# A minibinder against a TlpA family protein disulfide reductase

The target is a TlpA family protein disulfide reductase from Betaproteobacteria.

Target sequence: MPMRRLMLHRIGKIALIAASGRPLSMPVFAQPSGQEPMAGPVWRLGDLVEFPPLKRIDGSEISWPSYRGKVLIIVFWASWCPFCAQQNPLLDRFYRTHQSRGLAMVSLSVDKTAELAQQYIAKHGYRFEVAHAPPRWQAIFRQRKGLPQLFLFDRAGVLRQIELREMLEDDVDALSRYL

Starting binder sequence: DDDDEEEERRMYYRLYRKARRALPRRNRRLLDRLMRASGFLSSDNIIEFFEIVKRYAPRRIYRQVQREYYDFLDQ

This is the structural model for those sequences.
């Protein structure tokens, strides 16, 4: 019985912390009818996926067609995640180095609030795109265990690599093989 | 809750002892300072712990401590 998921506990504790101030359960009549469990698509190697709408942290819309023909990296992270803190600078350097070779990089914070993500980004000045994950993106994130999560799509839009734990510098550098 | 916090505290002490043994003697106080801090289980404290271990411990030890932390998260 020792299955313990501190990340899930922290996510669950975040929800429970909100409940400790007030119940999280909404009256049934106040909830949107037909709201599904938080099941999103499971992204698998070889997939062509549809990307849900996404706004950057500055409020501007991401245009997915503008990435056509580029290698696209999607990264999920959180401001409290120690391994995200180690990996994000490496990804920023990689992005800056290879952007002119047709690399796009979109990162999504899974922090509880956009404000947490904004505070983190204000400290770091990363050049890759940053968003706070809205519900449809959170649902994708939750289909796999791990943080950070990285998904690499080749220039044809095919999912070629999935990383569910911290990459070290050599691992990040090797992503250039898709460029 | 308090039971979850105690378990997290024990896990973190376990990682600290393992990492500390692998650090050069002159760098051990960096970890010791974190364990005495009032923000002991804070996200910033844990982030700094892994920064110190990555910087000063052998890569194999960093990976071992990291794996143990992931295993705790996945329980």
């Amino acid at each position: 019985m020792p299955m313990r998921r501190l990340m899930l506990h922290r996510i669950g504790k975040i929800a429970l912390i909100a409940a400790s101030g007030r119940p999280l359960s909404m009256p049934v009549f106040a909830q949107p009818s037909g709201q599904e469990p938080m099941a999103g698509p499971v992204w698998r190697l070889g997939d062509l996926v549809e990307f849900p709408p996404l706004k950057r942290i500055d409020g501007s819309e991401i245009s997915w067609p503008s990435y056509r023909g580029k290698v696209l990296i999607i990264v999920f992270w959180a401001s409290w995640c120690p391994f995200c803190a180690q990996q994000n600078p490496l990804l920023d350097r990689f992005y800056r180095t290879h952007q002119s070779r047709g690399l796009a990089m979109v990162s999504l914070s899974v922090d509880k609030t956009a404000e947490l993500a904004q505070q983190y980004i204000a400290k770091h000045g990363y050049r890759f795109e940053v968003a706070h994950a809205p519900p449809r993106w959170q649902a994708i994130f939750r289909q796999r265990k791990g943080l950070p999560q990285l998904f690499l799509f080749d220039r044809a839009g095919v999912l070629r690599q999935i990383e569910l734990r911290e990459m070290l510098e050599d691992d990040v550098d090797a992503l250039s093989r898709y460029l | 809750d308090d039971d979850d916090e105690e378990e997290e505290r024990r896990m973190y002490y376990r990682l600290y002892r393992k990492a500390r043994r692998a650090l050069p003697r002159r760098n051990r106080r960096l970890l010791d300072r974190l364990m005495r801090a009032s923000g002991f289980l804070s996200s910033d404290n844990i982030i700094e712990f892994f920064e110190i271990v990555k910087r000063y411990a052998p890569r194999r030890i960093y990976r071992q401590v990291q794996r143990e932390y992931y295993d705790f998260l996945d329980q």

All structures and binding effects described here are computed, and none has been measured.

## 1. Positions 47 and 72

The first candidate has valine in place of Ile47 in the binder's third helix and tryptophan in place of Phe72 in its fourth. Predicted binding is greatly reduced, and the starting design remains the running best.

Ile47 originally rests against the target's Pro82, while Phe72 has no lasting contact with the target. The candidate cannot be placed reliably, so its contacts are unknown. Valine is a carbon shorter and may cover the proline ring less well, but the bulky tryptophan could also be responsible.

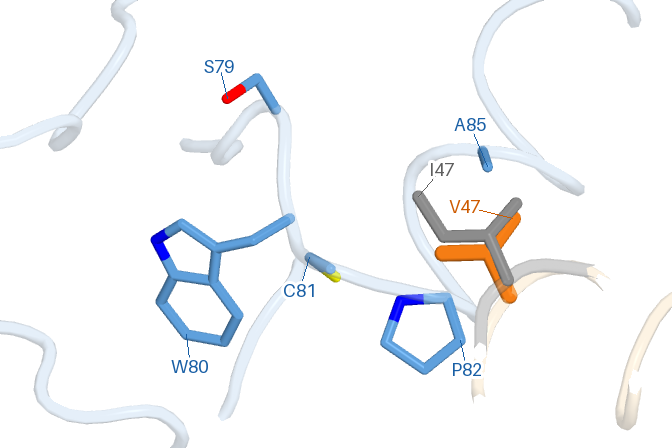
Valine in place of Ile47 near the target's Trp80, Cys81 and Pro82, with the old side chain gray, the new one orange and target residues blue. Each close-up shows one of several predicted models, with close polar atoms joined by dashes; some don't hold up in repeat predictions, and the text doesn't count them.

## 2. Positions 1 and 8

Serine in place of Asp1 at the binder's amino terminus, together with tyrosine in place of Glu8 in the first helix, is expected to enhance affinity. This candidate becomes the running best.

Asp1 only grazes the target's Lys13, and Ser1 has no persistent partner. Glu8 is likewise unengaged, but Tyr8 lies against the target's Val28 and Phe29 as the binder settles into a different position. An aromatic ring suits these nonpolar side chains better than a carboxylate does. That is a plausible source of the gain, although the serine's share cannot be separated out.

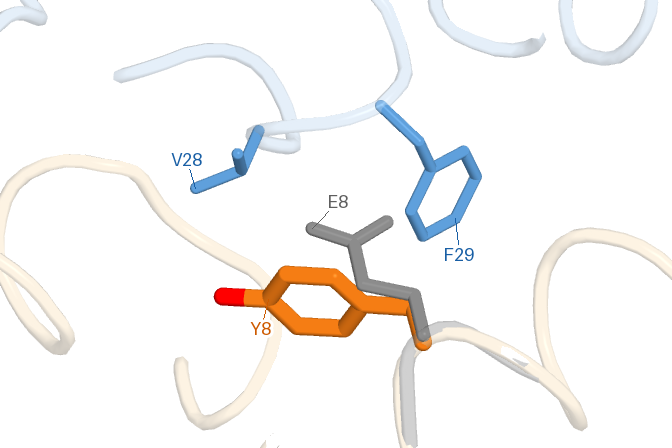
Tyrosine in place of Glu8 beside the target's Val28 and Phe29, with the old binder superimposed on the new pose.

## 3. Position 36

With aspartate in place of Arg36 in the binder's second helix, the modelled interaction gets much weaker. The substitution is dropped.

Neither residue holds a steady contact with the target, yet the binder moves and its Ile47 loses touch with the target's Trp80. Local contacts do not explain so large an effect. Reversing the charge may disturb the binder's own structure, and aspartate is also a poorer helix former than arginine.

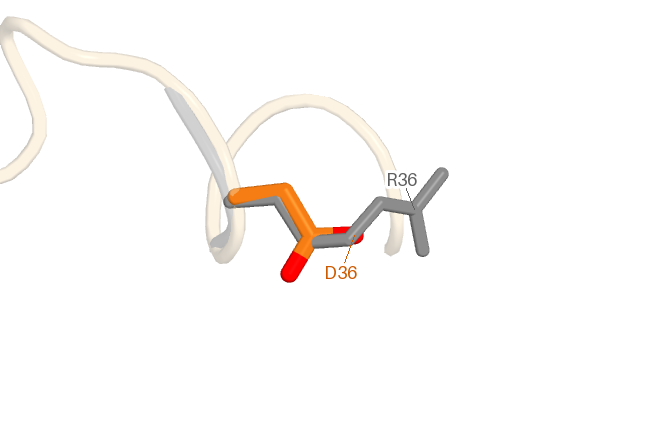
Aspartate in place of Arg36, with the old binder superimposed on the new pose and no target residue near enough to draw.

## 4. Position 46

Leucine in place of Ile46 in the binder's third helix is expected to reduce affinity, so the running best keeps isoleucine.

Ile46 only brushes the target's Val28 and Pro82, whereas Leu46 meets both more fully. However, the binder is displaced, and its neighbouring Ile47 again parts from the target's Trp80. The two isomers branch at different carbons, and leucine's shape may gain local contact at the expense of the wider fit.

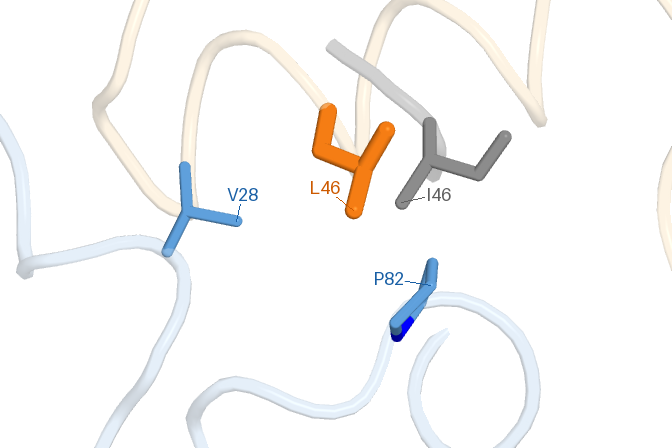
Leucine in place of Ile46 next to the target's Val28 and Pro82.

## 5. Positions 9 and 51

This candidate puts tyrosine in place of Arg9 in the binder's first helix and alanine in place of Glu51 in the third. Predicted binding is essentially unchanged, and the running best stands.

Position 9 stays out of the interface, and position 51 just skims the target's Gln86 with either side chain. The binder repositions, and its Arg59 gains a salt bridge to the target's Asp170 with no net benefit. Neither original side chain appears essential, unless opposing effects cancel.

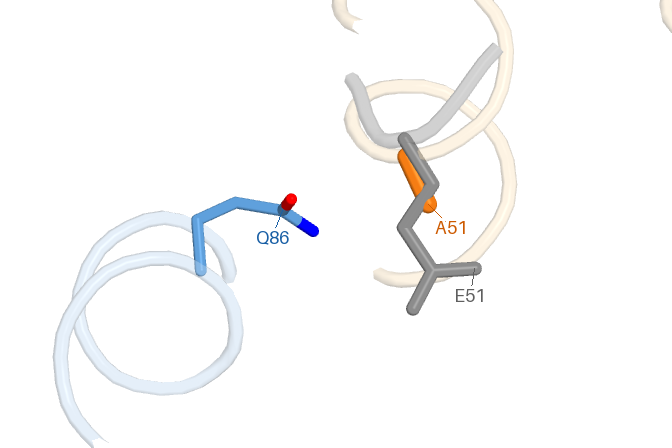
Alanine in place of Glu51 near the target's Gln86.

## 6. Positions 5 and 43

The binder receives leucine in place of Glu5 in the first helix and aspartate in place of Ser43 in the third. The modelled interaction gets weaker, and neither substitution is kept.

Glu5 lies against the target's Phe29, while Leu5 gives up that contact and only grazes the target's Ile11. Position 43 stays against the target's Trp80, but now presents a charge to the indole ring. In the altered arrangement, the binder's Glu7 forms a salt bridge and its Gln75 a hydrogen bond with the target's Arg4. These evidently do not compensate, and either substitution could account for the loss.

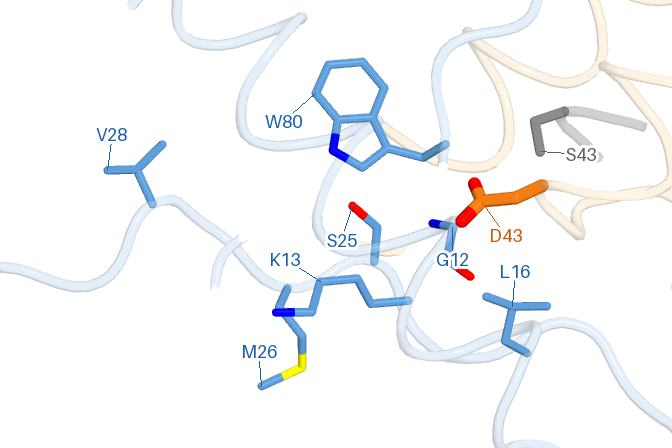
Aspartate in place of Ser43 among target residues including Ser25, Met26, Val28 and Trp80.

## 7. Positions 7 and 47

Methionine in place of Glu7 in the binder's first helix, combined with alanine in place of Ile47 in the third, is expected to reduce affinity sharply. The running best is retained.

Glu7 has no regular target partner, but Ile47 covers the target's Trp80 and Pro82, a span that alanine's methyl group is unlikely to reach. No dependable arrangement emerges for this candidate. The same happened with valine at position 47, which suggests that isoleucine's bulk matters, though each shortening came with another substitution.

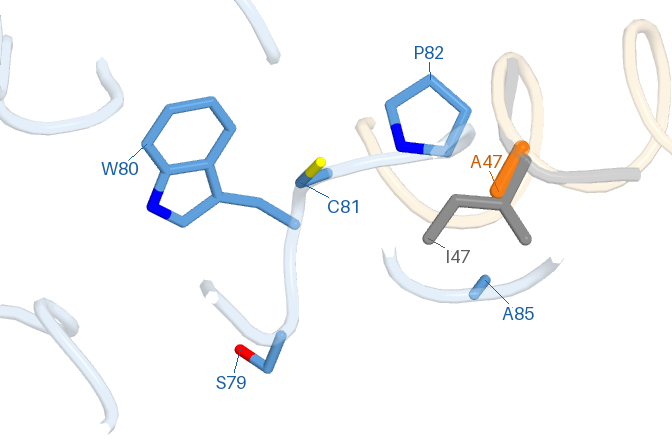
Alanine in place of Ile47 near the target's Trp80, Cys81 and Pro82, with the candidate superimposed on the earlier design's pose.

## 8. Position 59

With glutamine in place of Arg59 in the binder's fourth helix, predicted binding is about the same. The running best does not change.

Both side chains lean on the target's Leu168, presumably through their methylene groups. The positive charge therefore seems dispensable here.

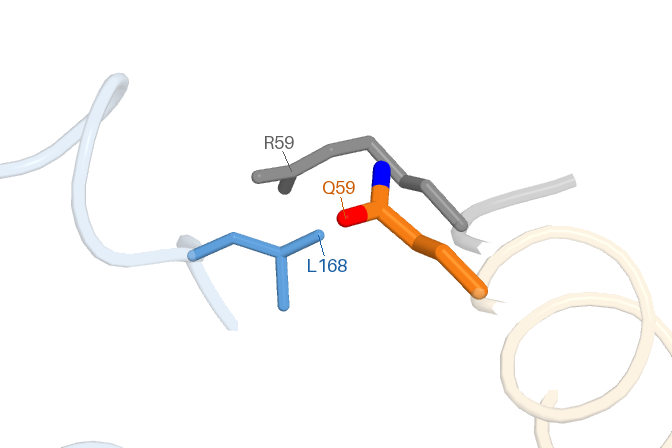
Glutamine in place of Arg59 beside the target's Leu168.

## 9. Position 59

With leucine in place of Arg59, the same fourth-helix residue of the binder, predicted binding is improved. This candidate becomes the running best.

The partner is still the target's Leu168, although the binder adjusts its position. Leucine offers a wholly nonpolar side chain, while arginine and glutamine both end in groups that favor water. Since removing the charge with glutamine made no clear difference, the gain probably comes from a better hydrophobic match.

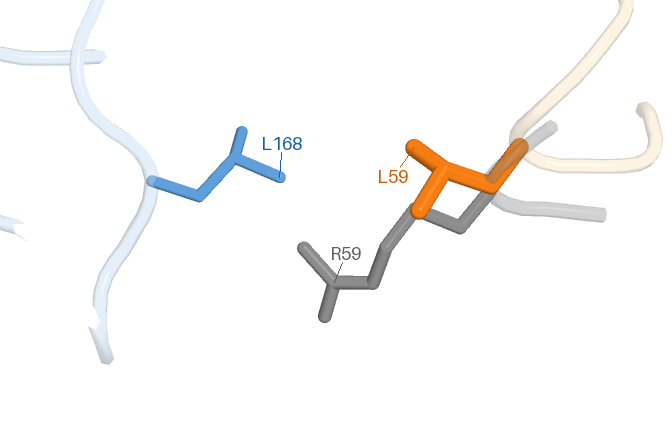
Leucine in place of Arg59 beside the target's Leu168.

## 10. Positions 43 and 73

Aspartate in place of Ser43 in the binder's third helix is paired with methionine in place of Leu73 in the fourth. The modelled interaction weakens, and the candidate is set aside.

Asp43 keeps serine's contact with the target's Trp80, and also touches the target's Met1 and forms a salt bridge with its Arg5. Met73 reaches the target's Leu6, where Leu73 had no steady partner. The binder sits differently, and the added contacts all involve the target's amino-terminal stretch, which may be too mobile to offer a firm hold.

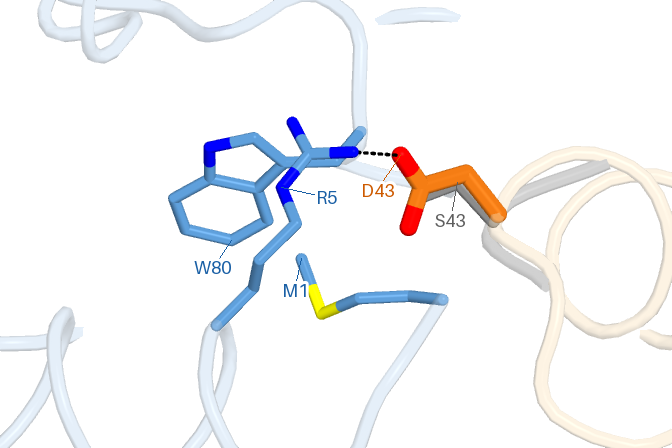
Aspartate in place of Ser43 with the target's Met1, Arg5 and Trp80, the old binder superimposed on the new pose.

## 11. Positions 43 and 44

Here the binder's third helix carries aspartate in place of Ser43 and glutamate in place of Asp44. Predicted binding is reduced, leaving the running best as it was.

The binder moves, but position 43 still meets the target's Trp80, and neither acid at position 44 finds a stable partner. The contacts give no direct explanation. Because the change at 44 is conservative, suspicion falls on Asp43, whose carboxylate may be costly to shield from water beside an aromatic ring.

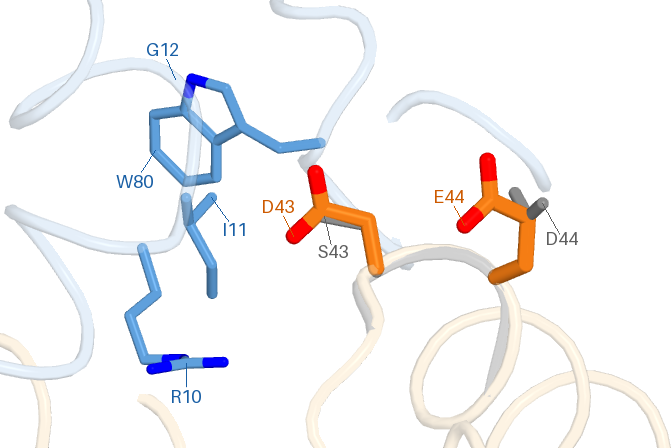
Aspartate in place of Ser43 and glutamate in place of Asp44 near the target's Arg10, Ile11, Gly12 and Trp80, with the old binder superimposed on the new pose.

## 12. Positions 51 and 73

Alanine in place of Glu51 in the binder's third helix and methionine in place of Leu73 in the fourth are together expected to enhance affinity. Both pass into the running best.

Ala51, like the glutamate, only skims the target's Gln86. Met73 now reaches the target's Val28, a contact Leu73 lacks, and its longer, flexible side chain suits that nonpolar partner. Methionine is the likelier contributor, but neither substitution is tested alone. Its different outcome alongside Asp43, where it met the target's Leu6, suggests that context matters.

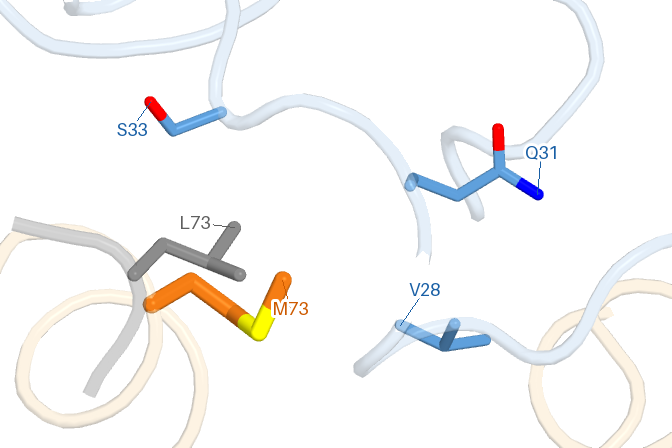
Methionine in place of Leu73 near the target's Val28, Gln31 and Ser33.

## 13. Position 4

With leucine in place of Asp4 in the binder's first helix, the modelled interaction becomes far weaker. The running best keeps aspartate.

Asp4 touches the target's Ile11, whereas Leu4 lies against its Trp80, Val110 and Phe141 in a rearranged complex. The binder's Glu5 loses the target's Phe29, its Tyr8 loses Val28, and its Leu41 loses a backbone hydrogen bond to Val28. The leucine looks well matched locally, but seems to favor an arrangement that sacrifices the hold on Val28 and Phe29.

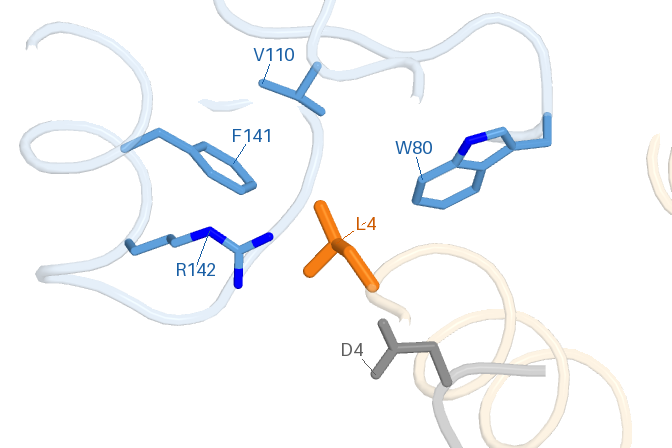
Leucine in place of Asp4 with the target's Trp80, Val110, Phe141 and Arg142, the old binder superimposed on the new pose.

## 14. Positions 4 and 43

Leucine in place of Asp4 in the binder's first helix, now with aspartate in place of Ser43 in the third, is expected to reduce affinity. Neither is carried forward.

Leu4 exchanges the target's Ile11 for its Arg4 and Met7. Asp43 stays by the target's Trp80 but lacks the backbone hydrogen bond that Ser43 makes with the target's Met26. The binder again moves, and its Glu5, Tyr8 and Leu41 lose the same contacts with the target's Val28 and Phe29. Its Tyr8, Phe72 and Met73 engage the target's amino-terminal stretch instead. The loss is smaller than with Leu4 alone, so Asp43 does not simply add a fixed penalty.

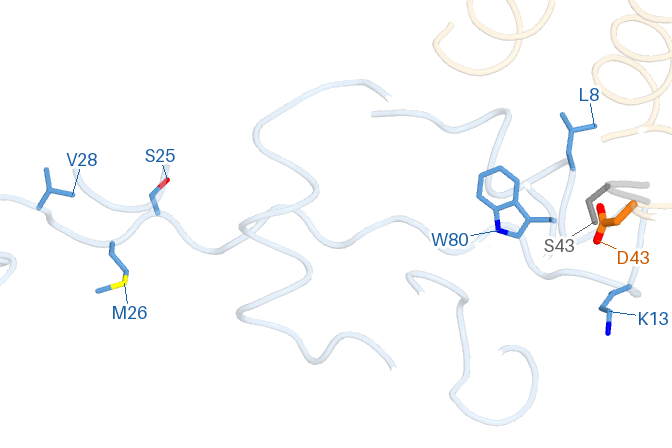
Aspartate in place of Ser43 among target residues including Ser25, Met26, Val28 and Trp80.

## 15. Position 54

With histidine in place of Lys54 in the binder's third helix, predicted binding is reduced. Lysine stays in the running best.

Lys54 runs alongside the target's Gln86 and forms a salt bridge with its Glu166. His54 keeps the Gln86 contact and adds a hydrogen bond to it, but the salt bridge disappears, as does the contact between the binder's Ile46 and the target's Pro82. Histidine is shorter and mostly uncharged at neutral pH, so it is probably a poor substitute opposite the glutamate.

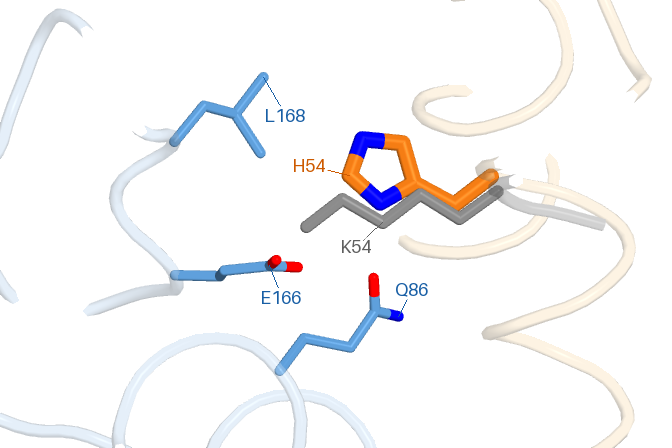
Histidine in place of Lys54 with the target's Gln86, Glu166 and Leu168.

## The overall best design

Candidate 12 is the best overall. It carries Ser1, Tyr8, Ala51, Leu59 and Met73, its interface is modelled with confidence, and its predicted binding is greatly improved over the start.

Final binder sequence: SDDDEEEYRRMYYRLYRKARRALPRRNRRLLDRLMRASGFLSSDNIIEFFAIVKRYAPLRIYRQVQREYYDFMDQ

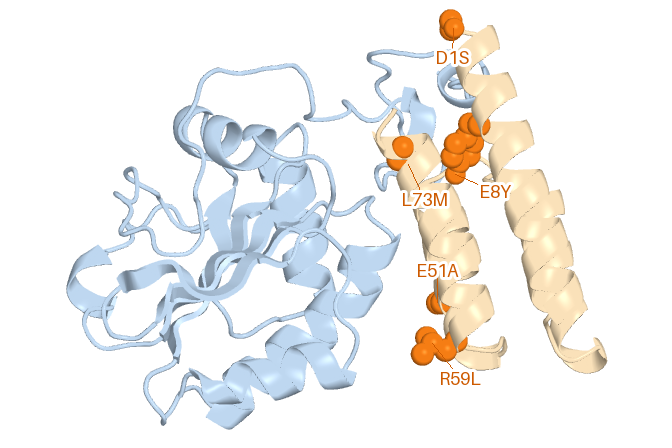
The whole final complex, with the target pale blue, the binder pale orange and side chains that differ from the start as orange spheres.

## What this target wants from a binder

The predictions favor nonpolar and aromatic cover for the target's Pro82 and Phe83, supplied by the binder's Ile46, Ile47, Phe50, Tyr69 and Tyr70. Isoleucine is preferred to leucine at position 46, and probably to smaller residues at 47. The binder's Phe50, Tyr69 and Tyr70 are never varied, so their importance is inferred from contacts alone.

Around this core, the models favor a hydrophobic residue at binder position 59 against the target's Leu168, and appear to favor an aromatic ring at 8 and a long nonpolar chain at 73 against the target's Val28. The target's Glu166 is best served by a long, positive side chain at binder position 54, with hydrogen bonds from the binder's Tyr62, Gln66 and Tyr70. A small, neutral serine seems to suit position 43, beside the target's Trp80, and joins the binder's Leu41 in backbone hydrogen bonding to the target's Met26 and Val28, respectively.

The predictions argue against leucine at binder position 4, aspartate at 36, histidine at 54 and, less certainly, aspartate at 43. They also disfavor trading established contacts with the target's Val28, Phe29 or Trp80 for new ones elsewhere, particularly along its amino-terminal stretch.